# Side-chain swaps in a minibinder against a Vibrio OGFr-domain protein

The starting design was an 83-residue minibinder modelled against an opioid growth factor receptor (OGFr) conserved domain-containing protein from Vibrio.

Target sequence, possibly a single domain: MNVLCRFMLGHHLDHKQRNIEQIWSLDDFWLQHDREYIQWLFPIDTPSKFQPLVPLVCSSTRDYFLTCKVLQKAQRRSLHIMLNFYDMQIKNGAVVPKNKLSIHEQSWLNDDDHSHRCITRIIRSLTLLGQQDLGRQFQEGMLDTAIKYGKTREESLNYWRNAHLL

Starting binder: MAIRRRLDGREVEISEEEARRIVRRMSEAEAREAIRILFHIDLKGYSKAKLIEVLERAVRDGRLDGLPDEELRKLLRVLRRAR

Computed backbone of the complex, before any changes:
Amino acid sequence: MNVLCRFMLGHHLDHKQRNIEQIWSLDDFWLQHDREYIQWLFPIDTPSKFQPLVPLVCSSTRDYFLTCKVLQKAQRRSLHIMLNFYDMQIKNGAVVPKNKLSIHEQSWLNDDDHSHRCITRIIRSLTLLGQQDLGRQFQEGMLDTAIKYGKTREESLNYWRNAHLL
Amino acid sequence: MAIRRRLDGREVEISEEEARRIVRRMSEAEAREAIRILFHIDLKGYSKAKLIEVLERAVRDGRLDGLPDEELRKLLRVLRRAR
């Protein structure tokens, strides 16, 4: 079983010597300021310019994800942590704000924010790893929220709209 | 203890109190360099005060420890310049 899958199972450390449970325990401050965890929670098939040692999704990774419920559950747990960080939730199969009155205060809704690339990566990773329905739910919910309540720049919205296109 | 490591045959110890003092003396350039070493991120819209806040939180939360030796050498050079 490859490194990404072992990491998702809690049997491998990331490049900073953290297991997945330590990453799941990060508070909001570190979820905002430590972007490197996102590469392990939501891996994709293209390298990062800033951390080239993070493993990439390959056909083997995808095959394990398609047949292993534990891997799927680990990534879903990671998604729920990120949703909570963005003040979003899943209700009735849709990603929606936890609180419509305060959602506009969230930094990810600003015209530019460090999380915009993370949102693109989450959509793409879920799609690559056979969780396309969840990826579409997330994509649609984040786009709808950003259009209704946010000031997010069009460039970021276009990256989110196209993130599922392999 | 913000840093407690054996590096290049020597013990390196920096207390949390000393690390905070050094961080508070940093120039904006030094703070950006330290954040890049620790977190591989540019916080382009952040003021110097906000960069210092991130680093002070990193000291408090034990995030200066755990770097590979090469990264630790880079961080120590920044800390020495700011000291």
């Amino acid at each position: 079983m490859n490194v990404l899958c072992r990491f998702m199972l809690g049997h491998h450390l990331d490049h900073k010597q953290r297991n997945i449970e330590q990453i799941w325990s990060l508070d909001d401050f570190w979820l905002q300021h430590d972007r490197e965890y996102i590469q392990w929670l939501f891996p994709i098939d293209t390298p990062s310019k800033f951390q080239p040692l993070v493993p990439l999704v390959c056909s083997s990774t995808r095959d394990y994800f398609l047949t292993c419920k534990v891997l799927q559950k680990a990534q879903r747990r990671s998604l729920h942590i990120m949703l909570n960080f963005y003040d979003m939730q899943i209700k009735n199969g849709a990603v929606v704000p936890k609180n419509k009155l305060s959602i506009h205060e969230q930094s990810w809704l600003n015209d530019d924010d460090h999380s915009h690339r993370c949102i693109t990566r989450i959509i793409r990773s879920l799609t690559l790893l056979g969780q396309q329905d969840l990826g579409r739910q997330f994509q649609e919910g984040m786009l709808d929220t950003a259009i209704k309540y946010g000031k997010t720049r069009e460039e970021s919205l276009n990256y989110w709209r196209n993130a599922h296109l392999l | 203890m913000a840093i407690r490591r054996r590096l290049d045959g020597r013990e390196v110890e920096i207390s949390e109190e000393e690390a905070r003092r050094i961080v508070r003396r940093m120039s904006e350039a030094e703070a950006r360099e330290a954040i890049r070493i620790l977190f591989h991120i540019d916080l382009k819209g952040y003021s110097k005060a906000k960069l210092i806040e991130v680093l002070e939180r990193a000291v408090r939360d034990g995030r200066l420890d755990g770097l590979p030796d090469e990264e630790l050498r880079k961080l120590l050079r920044v800390l020495r310049r700011a000291r």

The binder's third helix lay against an aromatic patch on the target: Phe29, Trp30 and His33. It supplied Val54, Arg57, Ala58 and Asp61, while binder Phe39, from the second helix, and Arg63, from a loop, also met target Trp30. The loop between these helices ran past target His33, Arg35 and Glu36. All structures and binding outcomes here were predicted, not measured.

## 1. I41D+V54I

Binder Ile41, in the connecting loop, rested against target Arg35, and binder Val54 touched target Phe29 and His33. The short version for this pair was likely better binding, and it became the working design.

Asp41 formed a salt bridge with target Arg35, and the larger Ile54 reached target Trp30 as well, although binder Leu43 and Asp61 lost some packing. Charge pairing, fuller hydrophobic contact or both may have helped.

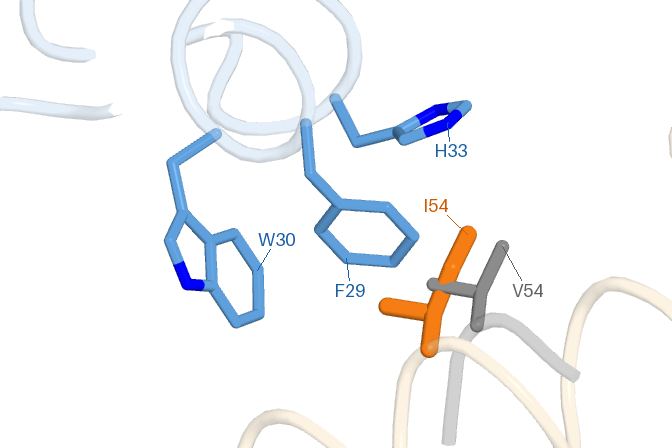
V54I beside target Phe29, Trp30 and His33, with the old side chain gray, the new one orange and target residues blue. Throughout, dashed lines are the polar contacts of just the one model drawn; only those that persist from model to model count as bonds in the text.

## 2. D41L+D61S

Binder Asp41 paired with target Arg35, and binder Asp61 hydrogen-bonded to target Trp30. Set against the working design, this mutant was predicted to be a far weaker binder and was dropped.

It could not be placed reliably on the target. Leucine cannot form a salt bridge and serine has less reach than aspartate, so either swap could have contributed.

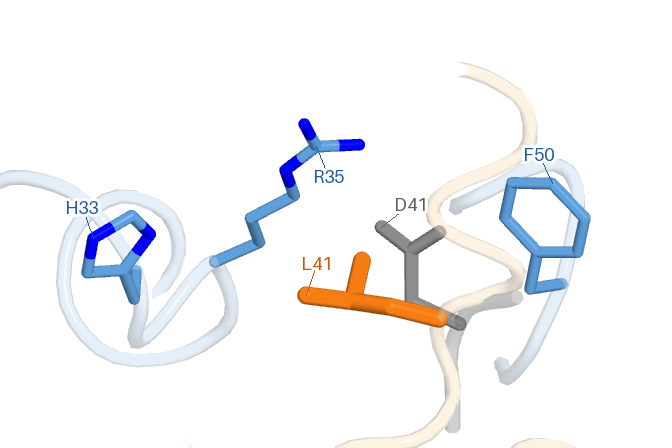
D41L laid onto the earlier pose, near target His33, Arg35 and Phe50.

## 3. H40D

In the binder's loop, His40 hydrogen-bonded to target Glu36 and also touched target Gln51 and Leu53. The swap's computed effect on binding was favorable, and it was kept.

Asp40 made a salt bridge with target Lys16 and a hydrogen bond to target Gln51. These gains apparently outweighed bringing a negative charge near target Glu36.

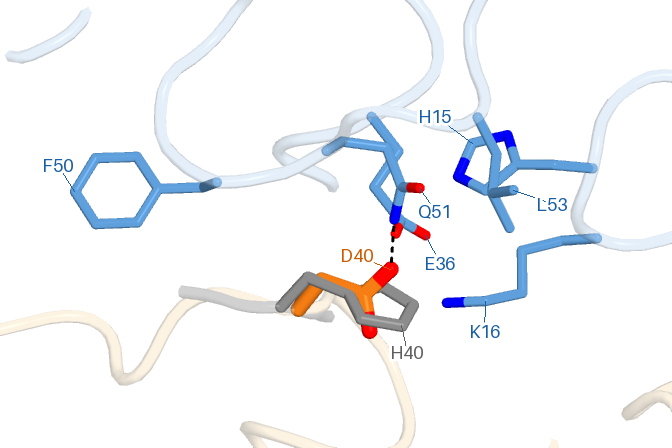
H40D among target Lys16, Glu36, Gln51 and Leu53.

## 4. F39M+R57S

Binder Phe39 lay against target Trp30 and Asp34, while binder Arg57 paired with target Asp27 and covered Phe29 and Trp30. Together the swaps were predicted to strongly disfavor complex formation, and neither was kept.

No dependable binding arrangement emerged. Losing a flat ring, a long charged side chain or both may have left the aromatic patch poorly covered.

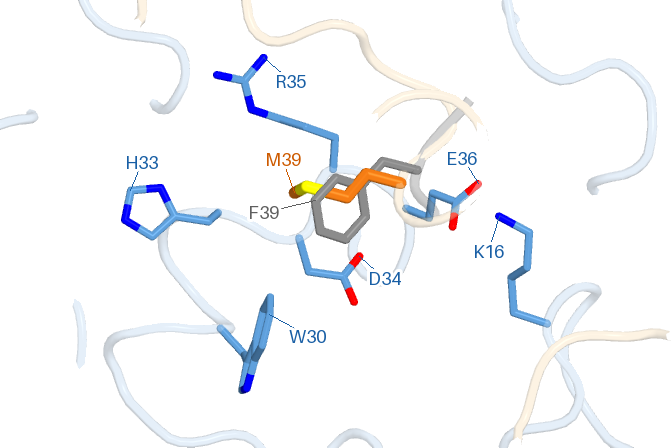
F39M overlaid on the earlier pose, near target Trp30 and Asp34.

## 5. F39Y+A58G+R63S

Binder Phe39, Ala58 and Arg63 all touched target Trp30, and Arg63 also formed a salt bridge with target Asp34. Predicted affinity was far lower than for the working design, which stayed unchanged.

The mutant's position was too uncertain to assign contacts. An added hydroxyl, a helix-loosening glycine or the lost arginine could each have disturbed the pocket around the tryptophan.

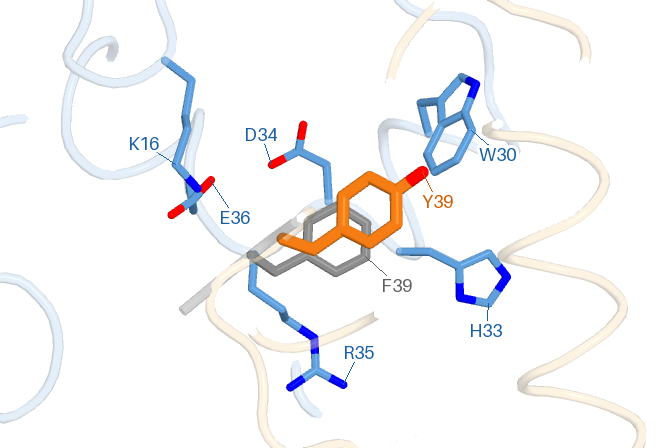
F39Y superimposed on the earlier pose, beside target Trp30, His33 and Asp34.

## 6. D40K+D41Q+R57P

Binder Asp40, Asp41 and Arg57 formed salt bridges with target Lys16, Arg35 and Asp27, respectively. In short, much worse binding was expected, and the mutant was discarded.

No trustworthy placement was found. None of the replacements could preserve those charge pairs, and proline may also have distorted the third helix.

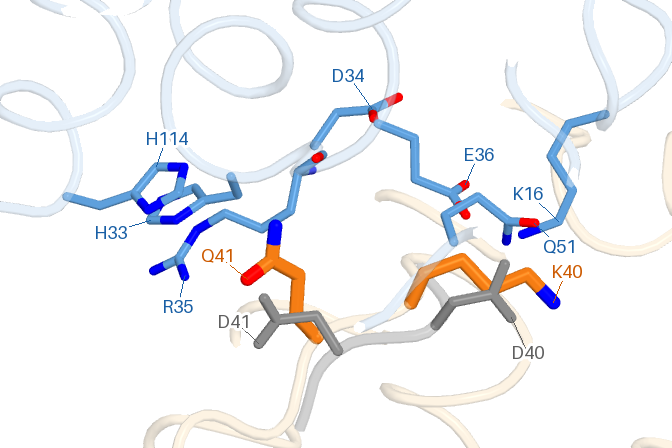
D40K+D41Q laid onto the earlier pose, near target Lys16, Arg35 and Glu36.

## 7. Y46H

Binder Tyr46, in the connecting loop, leaned on target His33 and hydrogen-bonded to it. Compared with the working design, the mutant was modelled as a far weaker binder and was set aside.

His46 kept the hydrogen bond but lost the packing, and binder Leu38 lost its backbone hydrogen bond to target Lys16. This suggests that tyrosine's larger ring mattered beyond its polar contact.

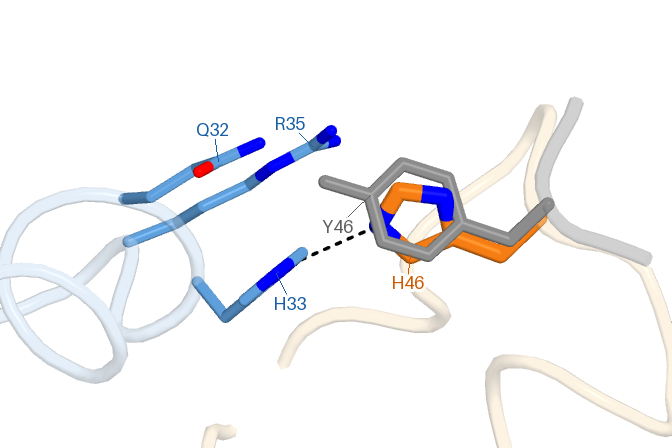
Y46H beside target Gln32, His33 and Arg35.

## 8. D40Y+L67R

Binder Asp40 engaged target Lys16 and Gln51, while binder Leu67, in a later loop, only grazed that lysine. The predicted effect on binding was severely detrimental, so the working design stood.

Tyr40 spread over target His15, Lys16, Glu36 and Gln51, without the salt bridge. Arg67 brought positive charge close to target Lys16. Poorer electrostatics may explain the loss, although binder Glu71 gained a salt bridge to the same lysine.

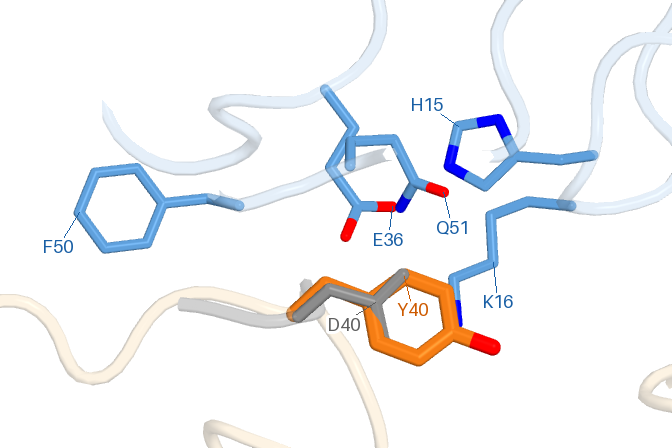
D40Y among target His15, Lys16, Glu36 and Gln51.

## 9. D40H+L43R+G66Q

In the binder's loops, Asp40 paired with target Lys16, Leu43 rested on target Arg35, and Gly66 brushed target Lys16 and Gln17. The combination was predicted to favor complex formation and became the working design.

His40 regained its hydrogen bond to target Glu36. Arg43 hydrogen-bonded to the backbone of target His33, despite lying against the like-charged Arg35. Gln66 met target Arg18, and binder Tyr46 gained a hydrogen bond to target Arg35. Since aspartate had earlier beaten histidine at position 40, the other swaps may have carried the gain, but none was tested alone.

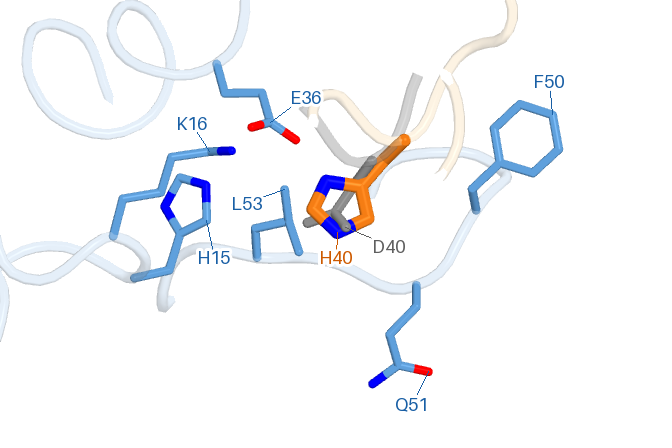
D40H among target Lys16, Glu36, Phe50 and Gln51.

## 10. E53D

Binder Glu53, on the third helix, made only glancing contact with target Phe29. Computed affinity was lower than the working design's, and glutamate stayed.

Asp53 had no lasting contact with the target. So small a change hardly explains the result, though aspartate's weaker preference for helices might.

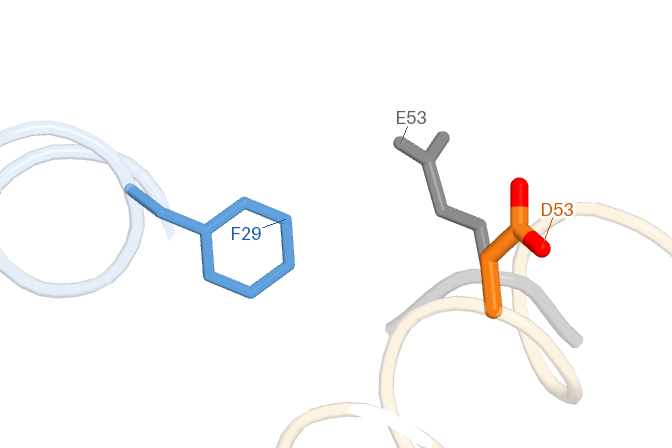
E53D beside target Phe29.

## 11. L38E+E53Q+R57L

Binder Leu38, on the second helix, made a backbone hydrogen bond to target Lys16. Binder Glu53 skimmed target Phe29, and binder Arg57 engaged target Asp27, Phe29 and Trp30. The prediction, in brief, was worse binding, and the swaps were dropped.

The binder sat differently, with Glu38 and Gln53 making no stable contact and Leu57 touching only target Trp30. Losing the salt bridge to target Asp27 may have contributed to the move.

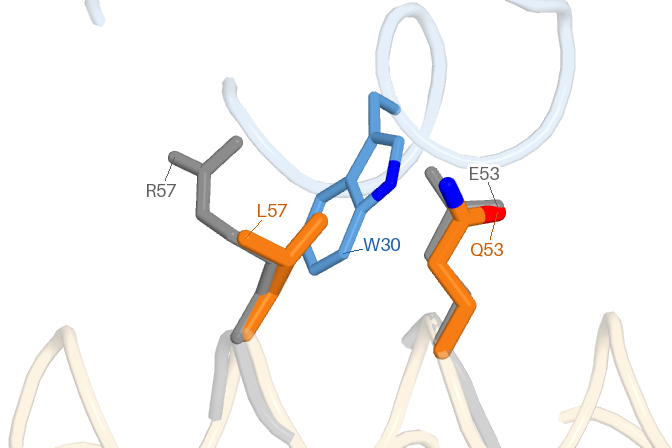
R57L+E53Q near target Trp30, with the old binder laid onto the new pose.

## 12. A58N

Binder Ala58 sat directly against target Trp30. Next to the working design, this mutant was predicted to bind far more weakly and was not kept.

The binder shifted, Asn58 found no steady partner, and binder His40 lost its packing against target Glu36. A larger, polar side chain probably did not fit the snug space beside the tryptophan.

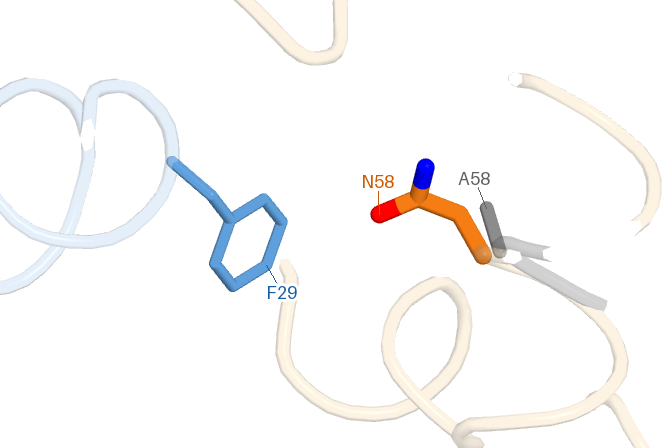
A58N near target Phe29, with the old binder overlaid on the new pose.

## 13. H40N+D41Q+Y46Q

Binder His40 hydrogen-bonded to target Glu36, binder Asp41 paired with target Arg35, and binder Tyr46 contacted target His33 and Arg35. The modelled effect on binding was detrimental, leaving the working design in place.

Asn40 hydrogen-bonded to the backbone of target Phe50, but Gln41 merely rested against target Arg35 and Gln46 scarcely reached the target. The new contacts probably could not replace the lost charge pair and ring packing.

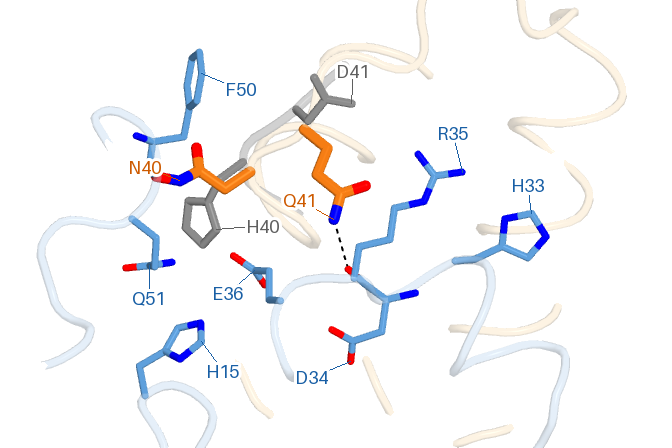
H40N+D41Q among target Arg35, Glu36 and Phe50.

## 14. R43E

Binder Arg43 hydrogen-bonded to the backbone of target His33 and lay alongside target Arg35. Reversing its charge was predicted to disfavor complex formation, so arginine stayed.

Glu43 formed a salt bridge with target Arg35 but gave up the backbone bond and the packing. With binder Asp41 already serving that arginine, another acid may have added little.

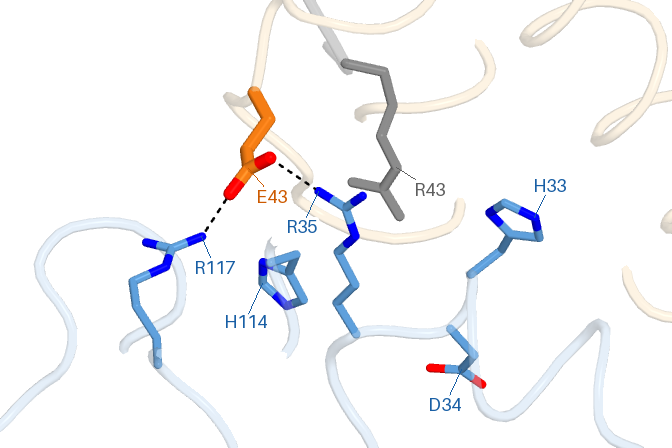
R43E near target His33, Asp34 and Arg35.

## 15. I52R+R63Y

Binder Ile52, on the third helix, had no consistent target contact. Binder Arg63 touched target Trp30 and paired with Asp34, but sat near the target's positive Arg18. Predicted affinity was higher than for the working design, and both swaps were kept.

Tyr63 nestled against target Lys16, Trp30 and Asp34 and hydrogen-bonded to Arg18 and Asp34. Arg52 stayed off the interface, while binder Glu53 settled against target Phe29. Trading repulsion for ring packing and hydrogen bonds is a plausible explanation, though the swaps were not separated.

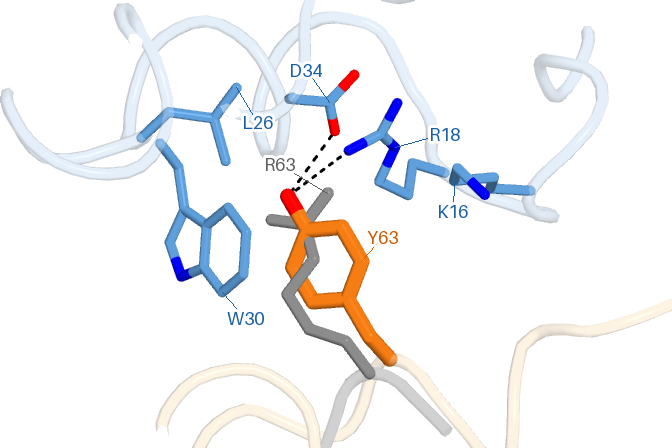
R63Y among target Lys16, Arg18, Trp30 and Asp34.

## The resulting design and what the target favors

Mutant 15 was the best overall, predicted to bind far better than the start, with a confidently modelled interface. It carried I41D+L43R+I52R+V54I+R63Y+G66Q.

Final binder: MAIRRRLDGREVEISEEEARRIVRRMSEAEAREAIRILFHDDRKGYSKAKLREILERAVRDGYLDQLPDEELRKLLRVLRRAR

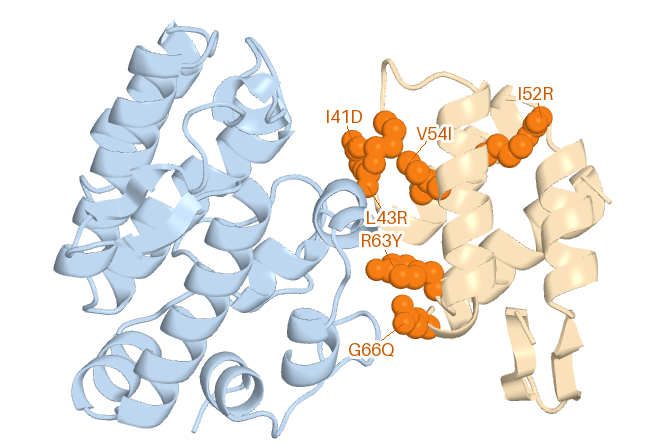
The final complex, with the target pale blue, the binder pale orange and side chains that differ from the start as orange spheres.

The predictions favor close coverage of target Phe29, Trp30 and His33. On the binder, that meant aromatic Phe39 and Tyr46, hydrophobic Ile54, small Ala58, Asp61 as a hydrogen-bond partner, and a long Arg57 that also reached target Asp27. Single swaps support Tyr46 and Ala58 most directly.

Around that patch, the favored binder had an acid at 41 for target Arg35, arginine at 43 for the backbone of target His33, and tyrosine at 63 between target Arg18 and Asp34. Binder position 40 accommodated histidine or aspartate.

The predictions argue against a smaller ring at binder position 46, a larger polar residue at 58, a shorter acid at 53 and an acid at 43. They also caution against positive charge beside target Lys16 and against replacing binder Phe39 or Arg57, although those changes were tried only in combinations.